# Designing a minibinder against an ascorbate-specific EIIA component

A histidine on a loop, flanked by a tyrosine and a largely hydrophobic helix, marks the site studied here on the ascorbate-specific PTS system EIIA component from Veillonellaceae. All structures and effects on binding are a model's predictions, plausible but not measured.

Target sequence, possibly one domain of the protein: MLQDLLSEDNVSFHYPAESWEDVIRHGGQLMVEAGFTEPSYTEAMVEVVREMGPYIVLAPGLAMPHARPENGAKQVGTALVTLEKPLDFGSPDNDPVSVALFLCAPNKDEHIQLLTDIAMLFDDEEFLDAAVNFESIDDVQAFLAEHLSE

Starting binder, 91 residues: QELEELRAAKERRPIYSIARFLKYTLRDYGYPLIRRDFDRVLDILLENRGRFRSLAPMFIAALILFLRLAKKRERNGDDDDDDDFDDDDDD

Predicted starting complex, target first:
């Protein structure tokens, strides 16, 4: 599933972000250009962090930005942004963030499936250690092929 | 003694983060989860923390538990006795 969702067009490596808002807007634009979301979804993701705090920072170094589907989730989608320098999103336990894996799904069932597929990456430090060194989509696909069963 | 406590604390941090993430992301999709559901899932995961080999099975277990609680509430038609603003407690 993830191998089919990630392509050269929706990944960004060593992004020189100026702020966490910049990270979210960059990833959001990748999702819009890929046809996964409307532009309103990007601003909704920013508002989630501002209003509800950084619960989207799931683990040390890893943020998984997303918003409500009615804010503009058109289809199941993701984007991967790795950062040139780690940035704070405001999470006391998990900052700074080095990798942002963006999520959207248009309905409950596809959202559950996406979460299930992504959970495979939470075998932990191997993903973050590998991801900060990704230089191309080939690196991403090689990692997924090695760590996900078909 | 202290080594055991340090190990336990290190294991608790990812459990809390996973439970919080899942509660809020599922609520974004309309699941009727409340603070009591978060507390219950957190307690279950903490009680069983030694059974998880890695974070992935813990994440999946938490997801299943939240979905069961949400389905039970939808089936029972629980009203809004619980505070809908429990997501502000993290601030």
């Amino acid at each position: 599933m993830l191998q089919d969702l990630l392509s050269e067009d929706n990944v960004s490596f060593h992004y020189p972000a100026e702020s966490w808002e910049d990270v979210i807007r960059h990833g959001g634009q990748l999702m819009v250009e890929a046809g996964f979301t409307e532009p309103s979804y990007t601003e909704a993701m920013v508002e989630v962090v501002r209003e509800m705090g950084p619960y989207i920072v799931l683990a040390p170094g890893l943020a998984m930005p997303h918003a409500r589907p009615e804010n503009g989730a058109k289809q199941v989608g993701t984007a991967l942004v790795t950062l040139e320098k780690p940035l704070d999103f405001g999470s006391p336990d998990n900052d700074p963030v080095s990798v942002a894996l963006f999520l959207c799904a248009p309905n409950k069932d596809e959202h559950i499936q996406l979460l299930t597929d992504i959970a495979m990456l939470f075998d932990d430090e191997e993903f973050l250690d590998a991801a900060v060194n990704f230089e191309s989509i080939d690196d991403v696909q090689a990692f997924l092929a090695e760590h996900l069963s078909e | 003694q202290e080594l055991e406590e340090l190990r336990a604390a290190k294991e608790r941090r990812p459990i809390y983060s996973i439970a919080r993430f899942l509660k809020y992301t599922l609520r974004d999709y309309g699941y009727p989860l409340i603070r009591r559901d978060f507390d219950r899932v957190l307690d279950i995961l903490l009680e069983n923390r030694g059974r998880f080999r890695s974070l992935a099975p813990m994440f999946i277990a938490a997801l299943i538990l939240f979905l069961r609680l949400a389905k039970k509430r939808e089936r029972n038609g629980d009203d809004d006795d619980d505070d809908d603003f429990d997501d502000d407690d993290d601030d």

The binder's first helix lies across the target's Tyr55 and His66, while its third meets the target helix running from Lys108 to Phe122. Each candidate carries one swap in the binder and is compared with the parent, the best design so far.

## The histidines and the periphery

The first candidate changes threonine 25 to serine, and predicted affinity is much lower. In the first helix, Thr25 packs against the target's His66 and His111 and hydrogen-bonds to both. Serine keeps the hydroxyl and lacks only a methyl group, yet the model cannot place this binder reliably, so the contacts offer no explanation.

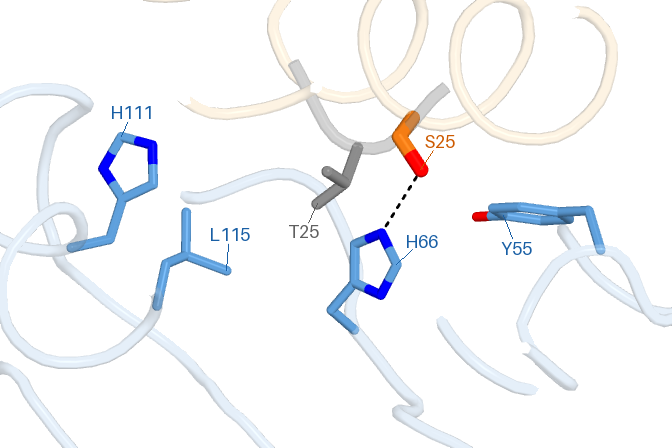
Threonine 25 to serine near the target's His66 and His111, with the old side chain gray, the new one orange and target residues blue. Dashes in these pictures mark polar contacts in a single prediction; the text counts only contacts that most of the models share.

Swapping serine 54 to threonine, in the loop before the third helix, sends computed binding sharply down. Both side chains hydrogen-bond to the target's Asp123, and the neighboring binder backbone now does too. Farther away, binder Thr25 loses its hydrogen bond to His111 and binder Asp28 its bond to Tyr55, suggesting that the branched residue shifts the fit at the first helix's expense.

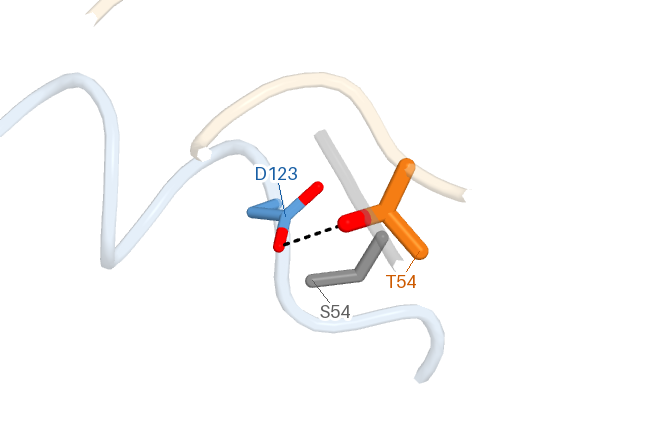
Serine 54 to threonine beside the target's Asp123.

Changing aspartate 87 to threonine leaves predicted affinity about the same. Neither residue, out in the binder's acidic tail, keeps a steady contact with the target. The starting design remains the parent.

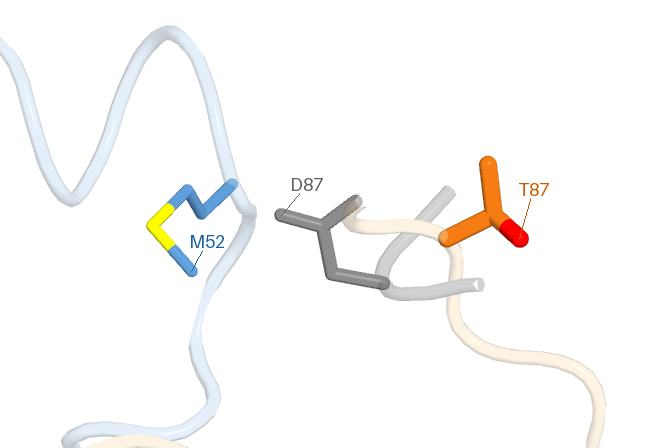
Aspartate 87 to threonine, with the target's Met52 drawn.

## The surface around Met52 and Arg68

Replacing aspartate 28 with leucine is predicted to stabilize the complex. From the first helix, Asp28 hydrogen-bonds to the target's Tyr55 and rests against Arg68. Leucine gives up that bond but packs against Met52, Ala67 and Arg68, with a backbone hydrogen bond to Arg68. Despite the nearby positive charge, this patch seems to favor a nonpolar side chain. The candidate becomes the parent.

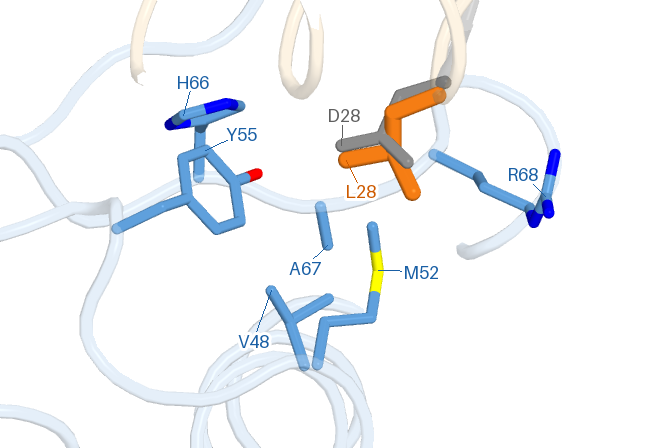
Aspartate 28 to leucine among the target's Met52, Tyr55, Ala67 and Arg68.

## The helix bearing Phe122

With alanine 56 changed to lysine, computed binding holds roughly level. Ala56, in the third helix, only grazes the target, whereas lysine lies against Met120, Phe122 and Asp123 and forms a hydrogen bond between its backbone and that of Phe122. Binder Ser54 loses its bond to Asp123, which may offset the gain.

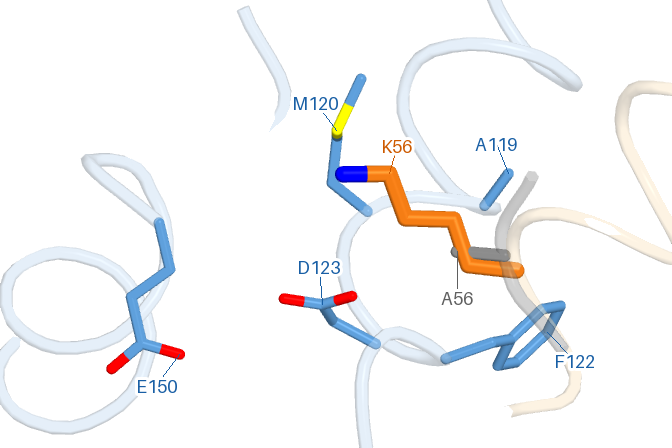
Alanine 56 to lysine near the target's Met120, Phe122 and Asp123.

Exchanging phenylalanine 59 for tyrosine is predicted to destabilize the complex severely. Phe59 extends from the third helix onto the target's Leu115, Ala119 and Phe122. The tyrosine candidate has no dependable placement, but a hydroxyl would plausibly be costly to bury among these nonpolar groups.

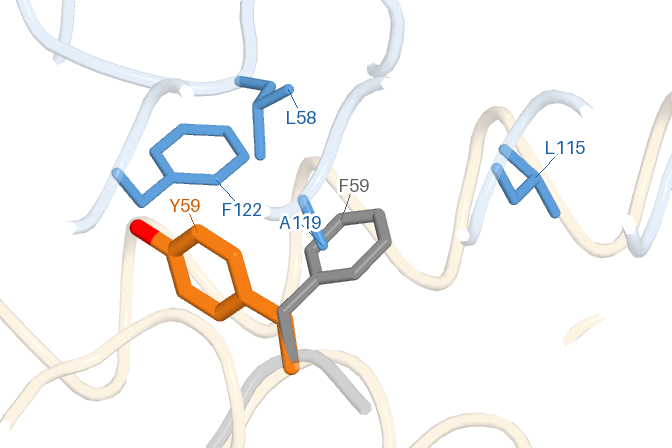
Phenylalanine 59 to tyrosine, laid onto the parent's pose, with the target's Leu115, Ala119 and Phe122.

The swap of leucine 55 to phenylalanine makes little difference to predicted affinity. At the start of the third helix, leucine touches the target's Phe122, and the larger ring also reaches Leu58. Binder Phe59 meanwhile trades Phe122 for Leu58, and binder Arg13 gains a salt bridge to Asp93. Packing appears to be redistributed without net benefit.

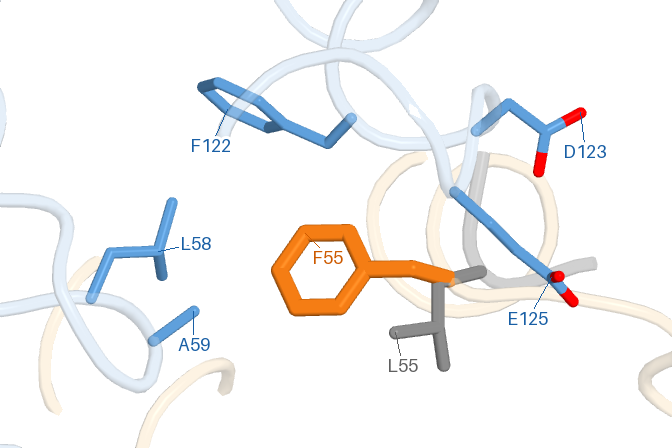
Leucine 55 to phenylalanine beside the target's Leu58 and Phe122.

When phenylalanine 59 goes to isoleucine, computed binding drops steeply. Isoleucine keeps the target's Ala119 and picks up Leu58, but lets go of Leu115 and Phe122. The first helix also suffers, with binder Ser17 losing its hydrogen bond to Asn94 and binder Phe21 leaving Ile56. Hydrophobicity alone seems insufficient without the ring's reach and flat shape.

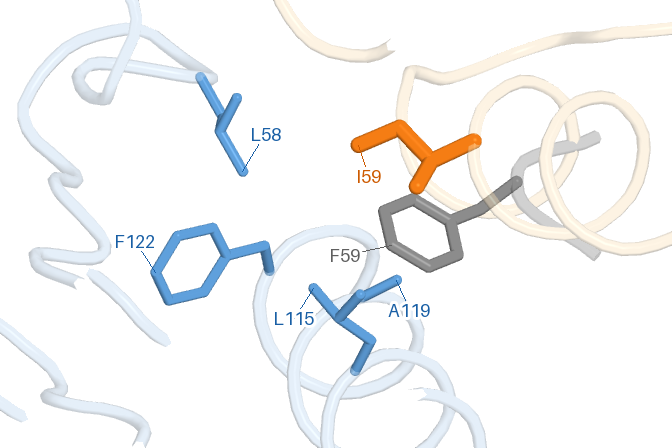
Isoleucine in place of phenylalanine 59, among the target's Leu58, Leu115, Ala119 and Phe122.

Trimming phenylalanine 59 to alanine gives a far lower predicted affinity. No reliable arrangement emerges, and a methyl group presumably cannot span the target's Leu115, Ala119 and Phe122. Together, the swaps here point to a need for a large, flat, wholly nonpolar side chain.

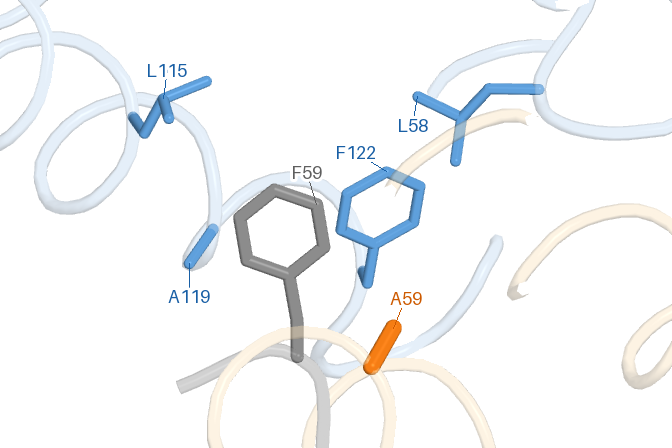
Phenylalanine 59 to alanine, laid onto the parent's pose, facing the target's Leu115, Ala119 and Phe122.

## The acidic tail

Turning aspartate 91 to valine leaves computed binding essentially unchanged. The terminal aspartate merely brushes the target's Pro92, and valine finds no lasting partner.

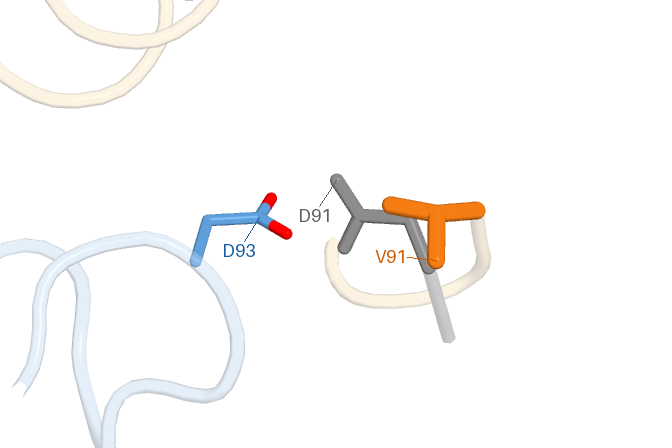
Aspartate 91 to valine, with the target's Asp93 drawn.

Switching aspartate 89 to arginine has no clear effect on the predicted stability of the complex. Neither side chain engages the target consistently, which probably explains why reversing the charge matters so little. The Leu28 design is still the parent.

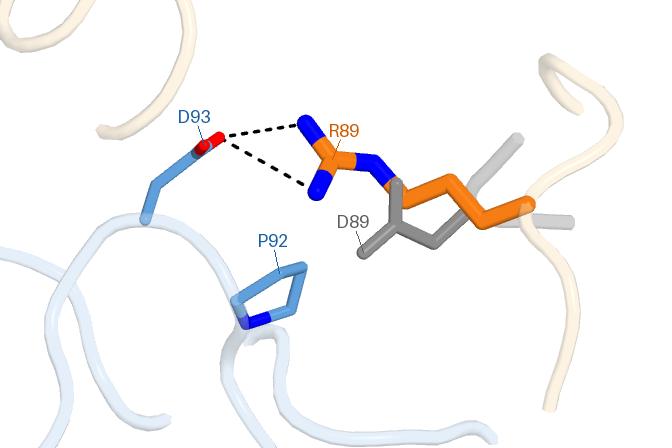
Aspartate 89 to arginine, with the target's Pro92 and Asp93 drawn.

## Along the binder's first helix

Shortening leucine 28 to valine makes predicted affinity much lower. Valine retains the contacts with the target's Met52, Ala67 and Arg68 and adds Val48. However, binder Thr25 loses both its packing and its hydrogen bond with His111, and binder Tyr29 loses its bond to the Ala105 backbone. Valine branches close to the backbone and suits helices less well, so it may displace these neighbors.

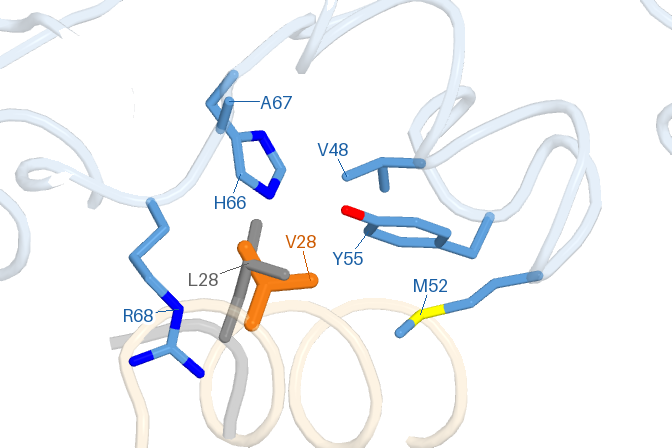
Leucine 28 to valine near the target's Val48, Met52, Ala67 and Arg68.

Threonine 25 to serine returns, now on the Leu28 parent, and computed binding goes up. Serine hydrogen-bonds to the target's His66 and His111 as threonine does, though it no longer packs against His111. Binder Leu22 gains contact with Leu115, and binder Phe59 with Ile118.

The same swap fares very poorly beside Asp28, so its value depends on position 28. Perhaps leucine anchors the helix well enough to make the methyl dispensable, letting the binder settle closer. This candidate takes over as the parent.

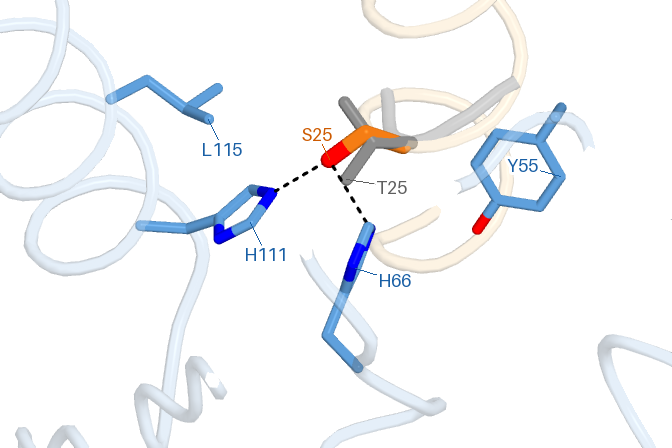
Threonine 25 to serine near the target's Tyr55, His66, His111 and Leu115.

## The tail and the interface rim

Substituting isoleucine for aspartate 90 leaves predicted affinity about where it is. Neither residue makes steady contact from the tail, so the added nonpolar surface apparently goes unused.

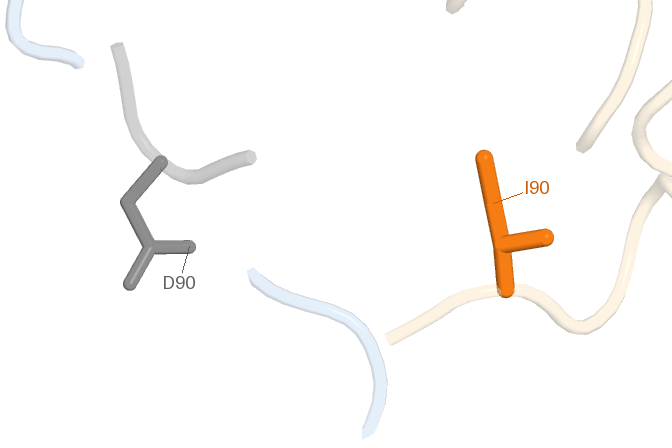
Aspartate 90 to isoleucine, with the old binder laid onto the new pose and no target residue near enough to draw.

Computed binding hardly moves on changing tyrosine 24 to lysine. In the first helix, both pack against the target's Met52 and Tyr55, and lysine adds a hydrogen bond to the Met52 backbone. Its long carbon chain seems an adequate substitute for the ring, although binder Leu22 and Phe59 lose their contacts with Leu115 and Ile118, respectively. The parent keeps tyrosine.

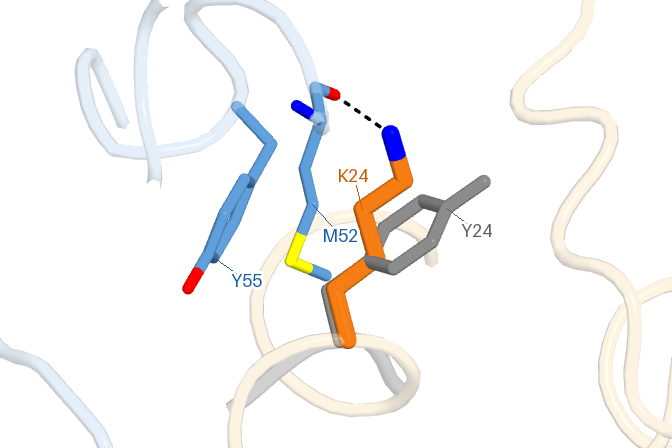
Tyrosine 24 to lysine against the target's Met52 and Tyr55.

The swap of tyrosine 29 to asparagine is predicted to destabilize the complex. From the end of the first helix, Tyr29 packs against the target's Pro69, Ala105, Asn107, Lys108 and His111 and hydrogen-bonds to the Ala105 backbone. Asparagine keeps only Pro69 and His111, forming a hydrogen bond to the latter, and binder Leu28 slips off Ala67. The new bond apparently cannot repay the lost aromatic packing.

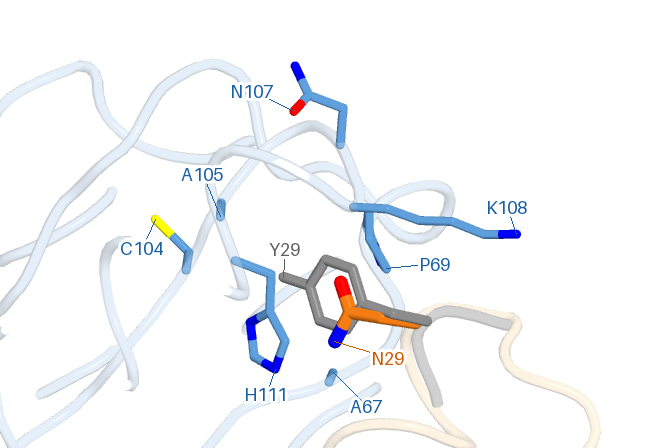
Tyrosine 29 to asparagine among the target's Pro69, Ala105, Asn107, Lys108 and His111.

## The assembled interface

The best design overall carries aspartate 28 to leucine and threonine 25 to serine. Its predicted affinity is much higher than that of the starting binder, and its interface is modelled with confidence.

Final sequence: QELEELRAAKERRPIYSIARFLKYSLRLYGYPLIRRDFDRVLDILLENRGRFRSLAPMFIAALILFLRLAKKRERNGDDDDDDDFDDDDDD

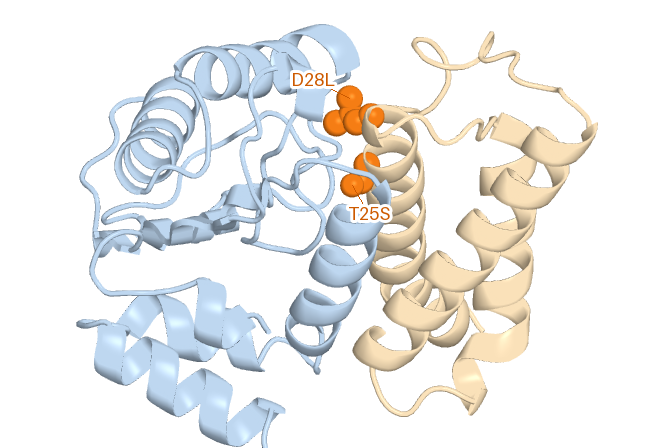
The final complex, with the target pale blue, the binder pale orange and the side chains that differ from the start as orange spheres.

## What this target wants

On the binder's first helix, the predictions favor leucine at 28 against the target's Met52, Ala67 and Arg68, and tyrosine at 29 reaching the Ala105 backbone. Position 25 offers a small hydroxyl side chain to His66 and His111, with serine preferred alongside Leu28 and threonine alongside Asp28. On the third helix, phenylalanine at 59 best suits the nonpolar patch around the target's Leu115, Ala119 and Phe122, while serine at 54 in the preceding loop meets Asp123.

The binder's Phe21, Ile60, Leu63 and Leu67 add hydrophobic packing, and its Glu74 pairs with the target's Lys108, although no swap tests their importance. Binder positions 24, 55 and 56 and the tail tolerate the swaps tried, without predicted gain.

The predictions argue against threonine at 54, valine at 28, asparagine at 29, and a smaller or more polar residue at 59. They also caution against judging a swap by its own contacts alone, since these can survive while hydrogen bonds elsewhere are lost.